Target, a DUF371 domain-containing protein: MNFKIKAKGHKNVLSLHKSTFEITKDKDLSLSGDCIIGLDIDKCMLDFPKEFKEKLANDETIVTVKLKSPNAYDEIVGYGHHDLTLDHPTDIVCRKSDFICSRTLMIKSDKAAIDLNRDLIEDLANGESLDVEIILS

Starting nanobody, numbered sequentially along the chain: ELQLVESGGGLVQAGGSLTVSCAASGRTIPPFYMGWSRQAPGKERELVAVINRNGSTSYADTVKGRFTISRDNAKNTLYLQMNSLKPEDTAMYYCAALYRRGPAYLYWGQGTQVTVSG

Computed backbone of the complex, before any changes:
């Protein structure tokens, strides 16, 4: 079961946050938003099919996030959780911790923003596109 | 061993200008990023300027138009030109460099104090 999102880079993508990474519908980014790697997303949590939300809101679900730019890729693995609400209108956040809020897609992620492939982040800092695929298993 | 050594801090009057610099040594490959952070007393560290490997620059809104980051690759030195200084720019200024040694690895210098009076 998978779900695909298209995002855009931004000159201010630093990807330095030590515990999270984020994609968002917002179109602008300041240097203080160091978890945000993708902007102007075409789909958010509200666009998840009901069966996708039901699978994701399960403690045993493994979540794989694949990130692809024109010149690089990365893969991040985390877990679903039964308390995920999956209803945020603009933001999708992957967390190394087990903290859950309305923005949380997955917890216990094996990578945060600072851990992502820096060739990928360089493409995003040049304003290149980002393809996001969320895979549930 | 990578070393980042800041210099050029000091006391300057409001409205004045100052350049701080950061000498990098101990690595033969260029970093992905170099940048300047600052920390005022009682405040969290704030990233104020970044220069990427390809030379593109970005600034915090609080310093945009007043500060200019640049680097001299031949001297392995990063600069921050600070103009139109305000008392709120008073802080310890730290040089930062990000290298890929995967995962990402962020290095800091010891800092140089900038104090803006008046």
């Amino acid at each position: 079961m998978n779900f695909k999102i298209k995002a855009k880079g931004h000159k201010n993508v630093l990807s330095l946050h030590k515990s999270t990474f984020e994609i968002t519908k917002d179109k602008d980014l300041s240097l203080s938003g160091d978890c945000i790697i993708g902007l102007d997303i075409d789909k958010c949590m509200l666009d998840f099919p009901k069966e996708f939300k039901e699978k994701l809101a399960n403690d045993e679900t493994i979540v794989t996030v694949k990130l692809k730019s024109p010149n690089a890729y990365d893969e991040i693995v985390g877990y679903g959780h039964h308390d995920l609400t999956l209803d945020h209108p603009t933001d999708i956040v992957c967390r190394k911790s087990d903290f859950i809020c309305s923005r949380t897609l997955m917890i216990k992620s094996d990578k945060a923003a600072i851990d992502l492939n820096r060739d990928l982040i360089e493409d995003l800092a040049n304003g290149e596109s980002l393809d996001v695929e969320i895979i549930l298993s | 061993e990578l070393q980042l050594v800041e210099s050029g801090g000091g006391l300057v009057q409001a409205g004045g200008s100052l350049t701080v610099s950061c000498a990098a040594s101990g690595r033969t490959i260029p970093p992905f990023y170099m940048g300047w952070s600052r920390q005022a007393p009682g405040k969290e560290r704030e990233l104020v300027a970044v220069i990427n490997r390809n030379g593109s620059t970005s600034y915090a809104d609080t310093v945009k138009g007043r500060f200019t980051i640049s680097r001299d690759n031949a001297k392995n030195t990063l600069y921050l030109q600070m103009n139109s200084l305000k008392p709120e720019d008073t802080a310890m200024y730290y040089c930062a460099a990000l290298y890929r040694r995967g995962p990402a690895y962020l290095y800091w210098g010891q800092g140089t104090q900038v104090t803006v009076s008046g």

Every structure and binding effect described here is a computational prediction, not a measurement.

## Trial 1: positions 31, 52 and 100

The binder takes Pro31 to Thr in CDR1, Asn52 to Lys in CDR2 and Arg100 to Met in CDR3. Pro31 has no lasting contact, Asn52 grazes target Lys11 and Ala125, and Arg100 lies against target Arg118 while forming a salt bridge with Asp119. Predicted binding is greatly enhanced, and all three substitutions carry forward.

The pose shifts. Lys52 hydrogen-bonds to the target backbone at Lys11 and Ala125, Met100 rests on target Arg118 and Glu122, and Thr31 stays free. Binder Phe32 and Val50 lose their packing with target Arg118 and Leu14, respectively. Lysine's reach may help, as may removing a positive charge beside Arg118, but the effects cannot be separated.

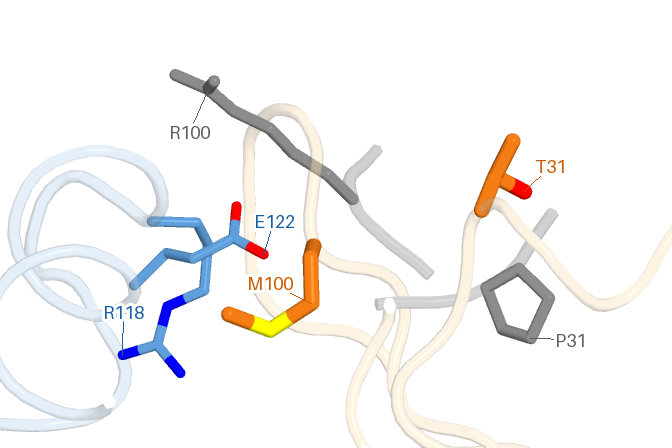
Arg100 to Met and Pro31 to Thr, with the old binder laid onto the new pose, old side chains gray, new ones orange, and target Arg118 and Glu122 blue. Throughout, dashed lines are the polar contacts of just the one model drawn; the description keeps to bonds found in a majority of the models.

## Trial 2: position 33

Tyr33 to Trp changes a CDR1 residue that now sits against target Glu122 and Ala125. On this prediction, the substitution would make binding stronger, and it is kept.

Trp33 retains that packing, reaches target Leu14 and hydrogen-bonds to Glu122. The larger indole probably covers more nonpolar surface while offering its NH to the carboxylate.

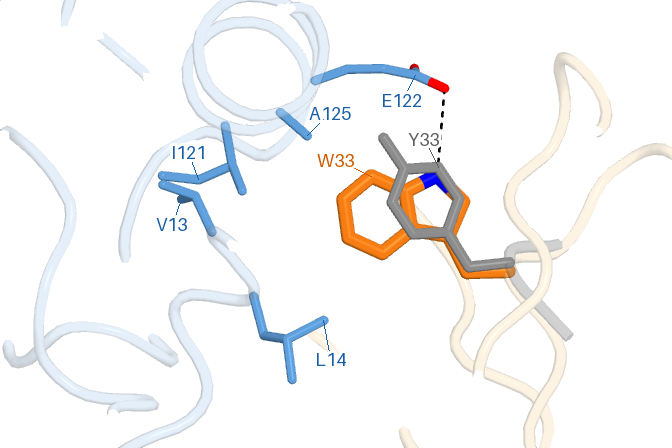
Tyr33 to Trp, with target Val13, Leu14, Ile121, Glu122 and Ala125.

## Trial 3: positions 53, 100 and 102

The substitutions are Arg53 to His in CDR2, with Met100 to Thr and Gly102 to Asp in CDR3. Arg53 forms a salt bridge with target Glu122, Met100 leans on target Arg118, and Gly102 brushes it. Swapping these in is expected to leave a much weaker binder than the best design so far, so they are dropped.

His53 offers Glu122 only a hydrogen bond, Thr100 hardly reaches Arg118, and Asp102 finds no partner. Binder Trp33 also loses its hydrogen bond. Lost charge pairing and thinner packing may both contribute.

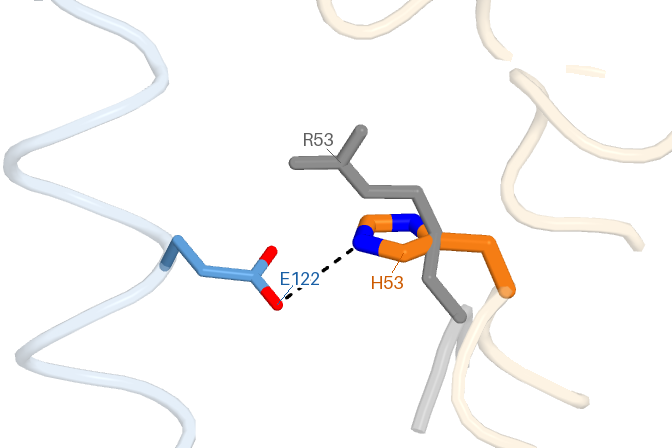
Arg53 to His, with target Glu122.

## Trial 4: position 99

Tyr99 to Gly removes a CDR3 side chain from a residue that only skims target Arg118. Binding holds about steady, per model, and Tyr99 stays.

Gly99 makes the same marginal contact, suggesting that the ring adds little to the interface.

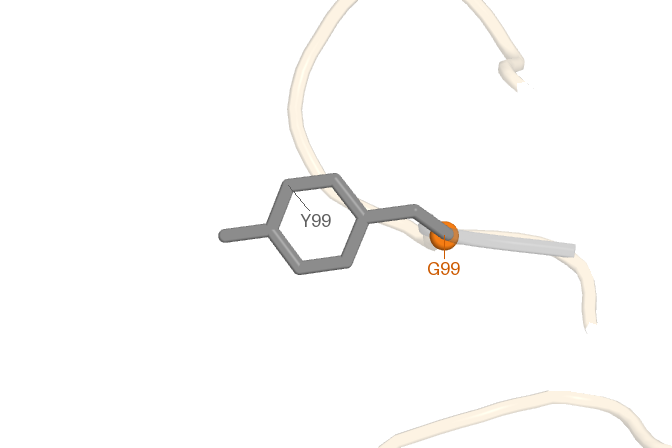
Tyr99 to Gly, with no target residue near enough to draw.

## Trial 5: positions 52 and 104

Lys52 to His comes with Ala104 to Gly in CDR3. Lys52 links the target backbone at Lys11 and Ala125, and Ala104 nestles against target Ile114 and Arg118. The mutant's predicted binding is greatly diminished, and it is set aside.

His52 bonds only to Lys11, and binder Trp33 loses its hold on target Glu122. Gly104 gains a backbone hydrogen bond with target Ile114, while binder Val50 and Pro103 meet target Leu14 and Asp115, respectively. These gains apparently fail to offset the losses, and histidine may be too short to reproduce lysine's link.

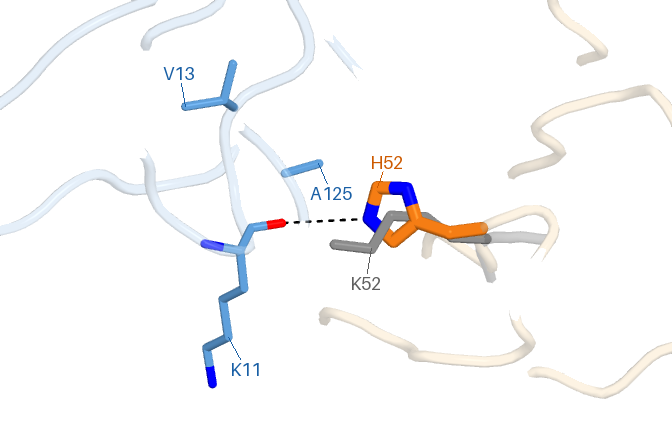
Lys52 to His, with target Lys11, Val13 and Ala125.

## Trial 6: positions 58 and 102

Ser58 to Gly in CDR2 is paired with Gly102 to Ser. Ser58 hydrogen-bonds to target Asn12 and touches Leu31, while Gly102 grazes target Arg118. On this prediction, the pair would make binding weaker, and neither is kept.

Gly58 has only faint contact with Asn12 and Leu31, and Ser102 merely brushes target Leu116, Asn117 and Arg118. Losing the hydroxyl at 58 is the likelier cost.

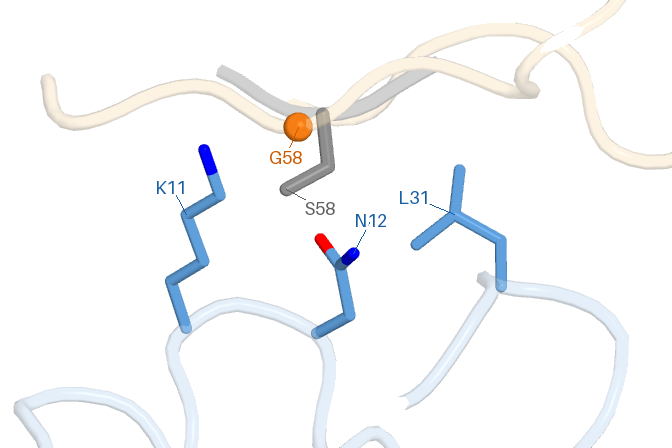
Ser58 to Gly, with target Lys11, Asn12 and Leu31.

## Trial 7: positions 28 and 99

Thr28 to Pro in CDR1 accompanies Tyr99 to Ser. Thr28 has no stable contact, and Tyr99 skims target Arg118. Swapping in the pair is predicted to give a stronger binder, and both carry forward.

Pro28 remains free and Ser99 still skims Arg118, so the contacts do not explain the gain. An effect on loop shape or stiffness is possible.

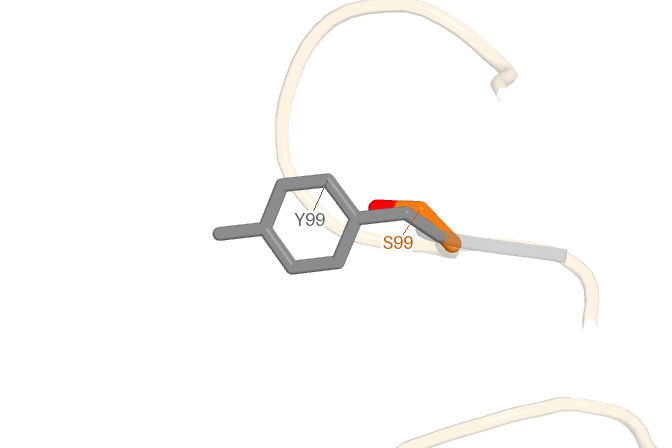
Tyr99 to Ser, with no target residue near enough to draw.

## Trial 8: position 100

Met100 to Leu replaces a side chain lying across target Arg118 and Glu122. Binding drops, per model, and Met100 stays.

Leu100 keeps Arg118 but loses Glu122. Since both side chains are hydrophobic, methionine's longer, unbranched shape probably fits better along the carbon stems of these charged residues.

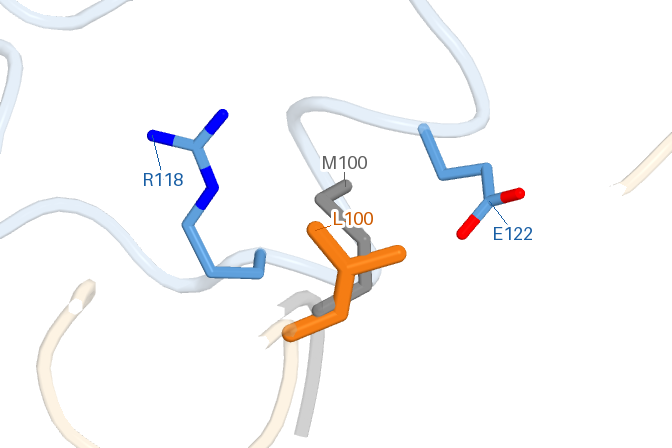
Met100 to Leu, with target Arg118 and Glu122.

## Trial 9: positions 100 and 106

Met100 to Asp and Leu106 to Ile both fall in CDR3. Met100 covers target Arg118 and Glu122, while Leu106 has no regular partner. Modelled binding is diminished in this mutant, which is discarded.

Asp100 makes no lasting contact, even with the oppositely charged Arg118, and Ile106 just grazes target Leu16. A short carboxylate seems a poor replacement for methionine's packing.

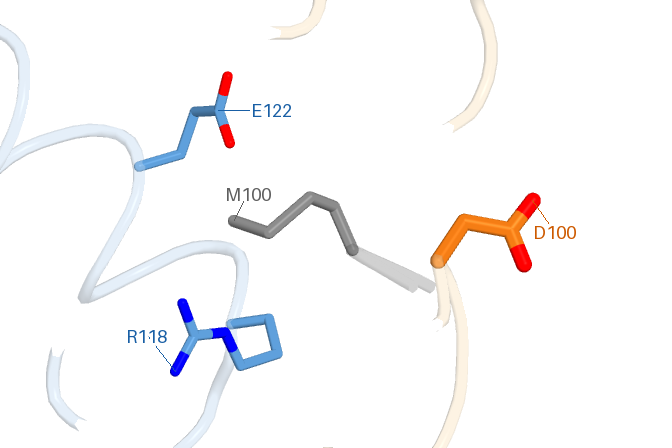
Met100 to Asp, with target Arg118 and Glu122.

## Trial 10: positions 54 and 58

CDR2 takes Asn54 to His and Ser58 to Asn. Asn54 hydrogen-bonds to target Asn126, and Ser58 engages target Asn12 and Leu31. On this prediction, the changes would make binding much weaker, and both are dropped.

His54 loses the hydrogen bond and scarcely meets Asn126. Asn58 still bonds to Asn12 but leaves Leu31. Polarity alone seems insufficient, though either substitution could dominate.

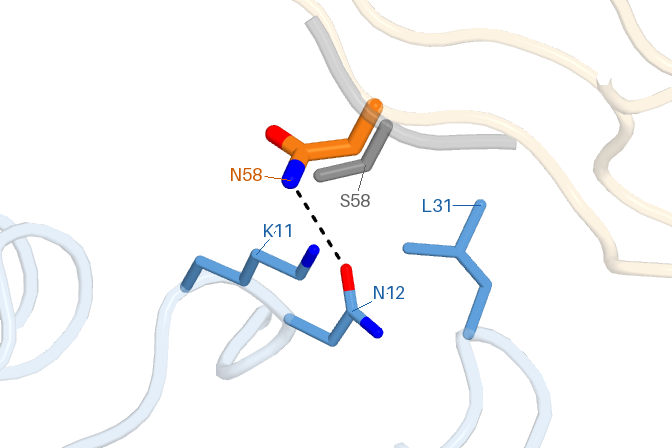
Ser58 to Asn, with target Lys11, Asn12 and Leu31.

## Trial 11: positions 52 and 54

Lys52 to His is combined with Asn54 to Arg. Lys52 bonds to the target backbone at Lys11 and Ala125, and Asn54 to target Asn126. The swap is expected to leave a weaker binder and is not adopted.

His52 keeps the bond to Lys11 but only rests against Ala125, as Arg54 does against Asn126. Binder framework residue Leu47 gains contact with target Leu14. Packing appears not to repay the lost hydrogen bonds.

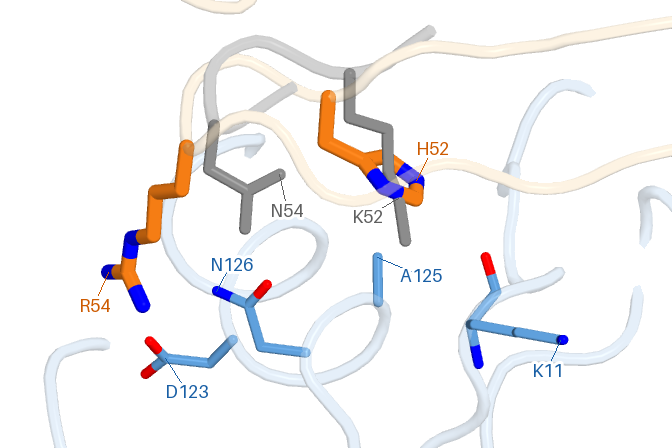
Lys52 to His and Asn54 to Arg, with target Lys11, Asp123, Ala125 and Asn126.

## Trial 12: position 58

Ser58 to Arg alters the residue that bonds to target Asn12 and touches Leu31. Binding drops sharply, per model, and Ser58 stays.

Arg58 preserves those contacts but presses against target Lys11, bringing like charges together. Binder Val50 loses target Leu31, and binder Asn54 loses its bond to target Asn126. Repulsion and bulk probably unsettle CDR2.

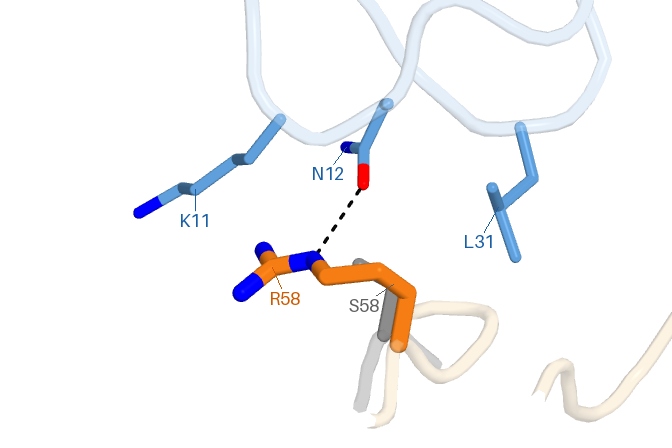
Ser58 to Arg, with target Lys11, Asn12 and Leu31.

## Trial 13: positions 50, 58 and 106

The substitutions are Val50 to Ile and Ser58 to His in CDR2, plus Leu106 to Trp. Val50 and Ser58 share target Leu31, Ser58 bonds to target Asn12, and Leu106 is unengaged. Computed binding is greatly diminished, and none is retained.

Ile50 moves to target Leu14, His58 keeps serine's contacts and adds Leu14, and Trp106 reaches target Leu16. The contacts do not explain so large a loss, although crowding is possible.

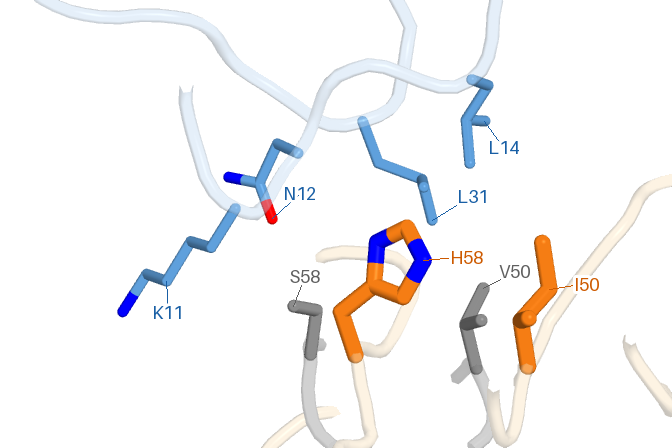
Ser58 to His and Val50 to Ile, with target Lys11, Asn12, Leu14 and Leu31.

## Trial 14: positions 98, 101 and 102

CDR3 takes Leu98 to Trp, Arg101 to Glu and Gly102 to Trp. Leu98 sits against target Leu16, Arg101 forms a salt bridge with target Asp119, and Gly102 brushes target Arg118. On this prediction, binding would be much weaker, and the best design so far stands.

Trp98 still meets Leu16, but Glu101 and Trp102 find no stable partners. Binder Lys52 trades its bond to target Ala125 for packing, Leu47 loses target Leu31, and Val50 gains target Leu14. Reversing the charge facing Asp119 is a plausible cause, confounded by the added bulk.

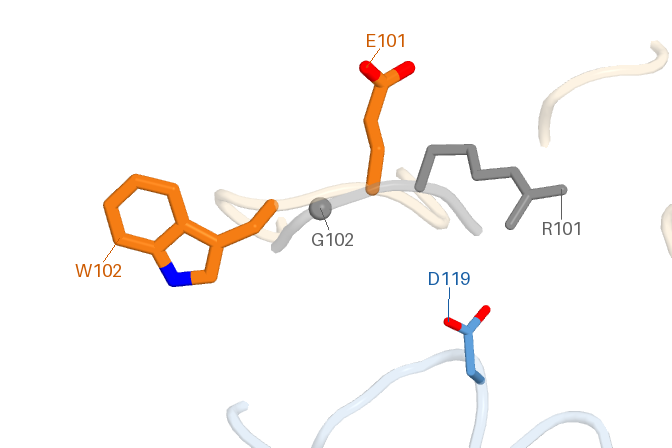
Gly102 to Trp and Arg101 to Glu, with target Asp119.

## Trial 15: positions 54 and 98

Asn54 to Tyr comes with Leu98 to Phe. Asn54 bonds to target Asn126, and Leu98 contacts target Leu16. Swapping in these aromatics is predicted to leave a much weaker binder, and neither is kept.

Tyr54 gives up Asn126 and only grazes target Glu122, while Phe98 retains Leu16. Binder Trp33 loses its bond to Glu122, and binder Leu47 leaves target Leu31. The larger rings may nudge the interface out of alignment.

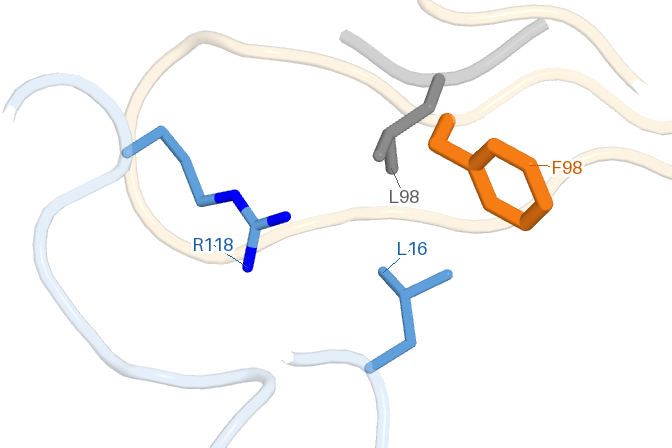
Leu98 to Phe, with target Leu16 and Arg118.

## What the target wants

The best design overall: ELQLVESGGGLVQAGGSLTVSCAASGRPIPTFWMGWSRQAPGKERELVAVIKRNGSTSYADTVKGRFTISRDNAKNTLYLQMNSLKPEDTAMYYCAALSMRGPAYLYWGQGTQVTVSG

It carries Thr28 to Pro, Pro31 to Thr, Tyr33 to Trp, Asn52 to Lys, Tyr99 to Ser and Arg100 to Met. Its predicted binding is far better than the starting design's, and its interface is modelled with confidence.

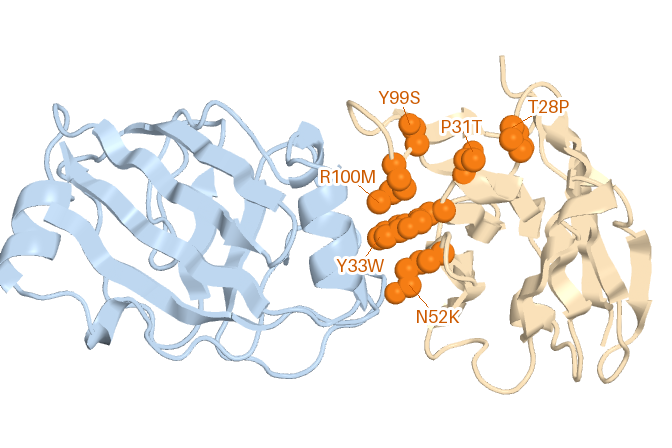
The final complex, with the target pale blue, the binder pale orange and side chains that differ from the start as orange spheres.

Along the target's helical surface, the predictions favor a large aromatic hydrogen-bond donor at binder position 33 and a long, flexible, nonpolar side chain at 100. Single substitutions support Trp over Tyr and Met over Leu. Combined substitutions suggest keeping Lys52 to link the target backbone at Lys11 and Ala125, Asn54 to bond to target Asn126, and Arg53 and Arg101 to pair with target Glu122 and Asp119. Binder Ala104 adds packing against target Arg118.

Against the target's loops, the predictions favor a small hydroxyl at binder position 58, facing target Asn12. Modest aliphatic side chains complete the surface, with binder Leu47 and Val50 on target Leu31 and binder Leu98 on target Leu16.

They disfavor a bulky positive residue at binder position 58 and, less certainly, short polar residues at 100, an acid at 101, and rings at 52, 53, 54, 58 or 98. Extra packing does not appear to compensate for lost hydrogen bonds and salt bridges.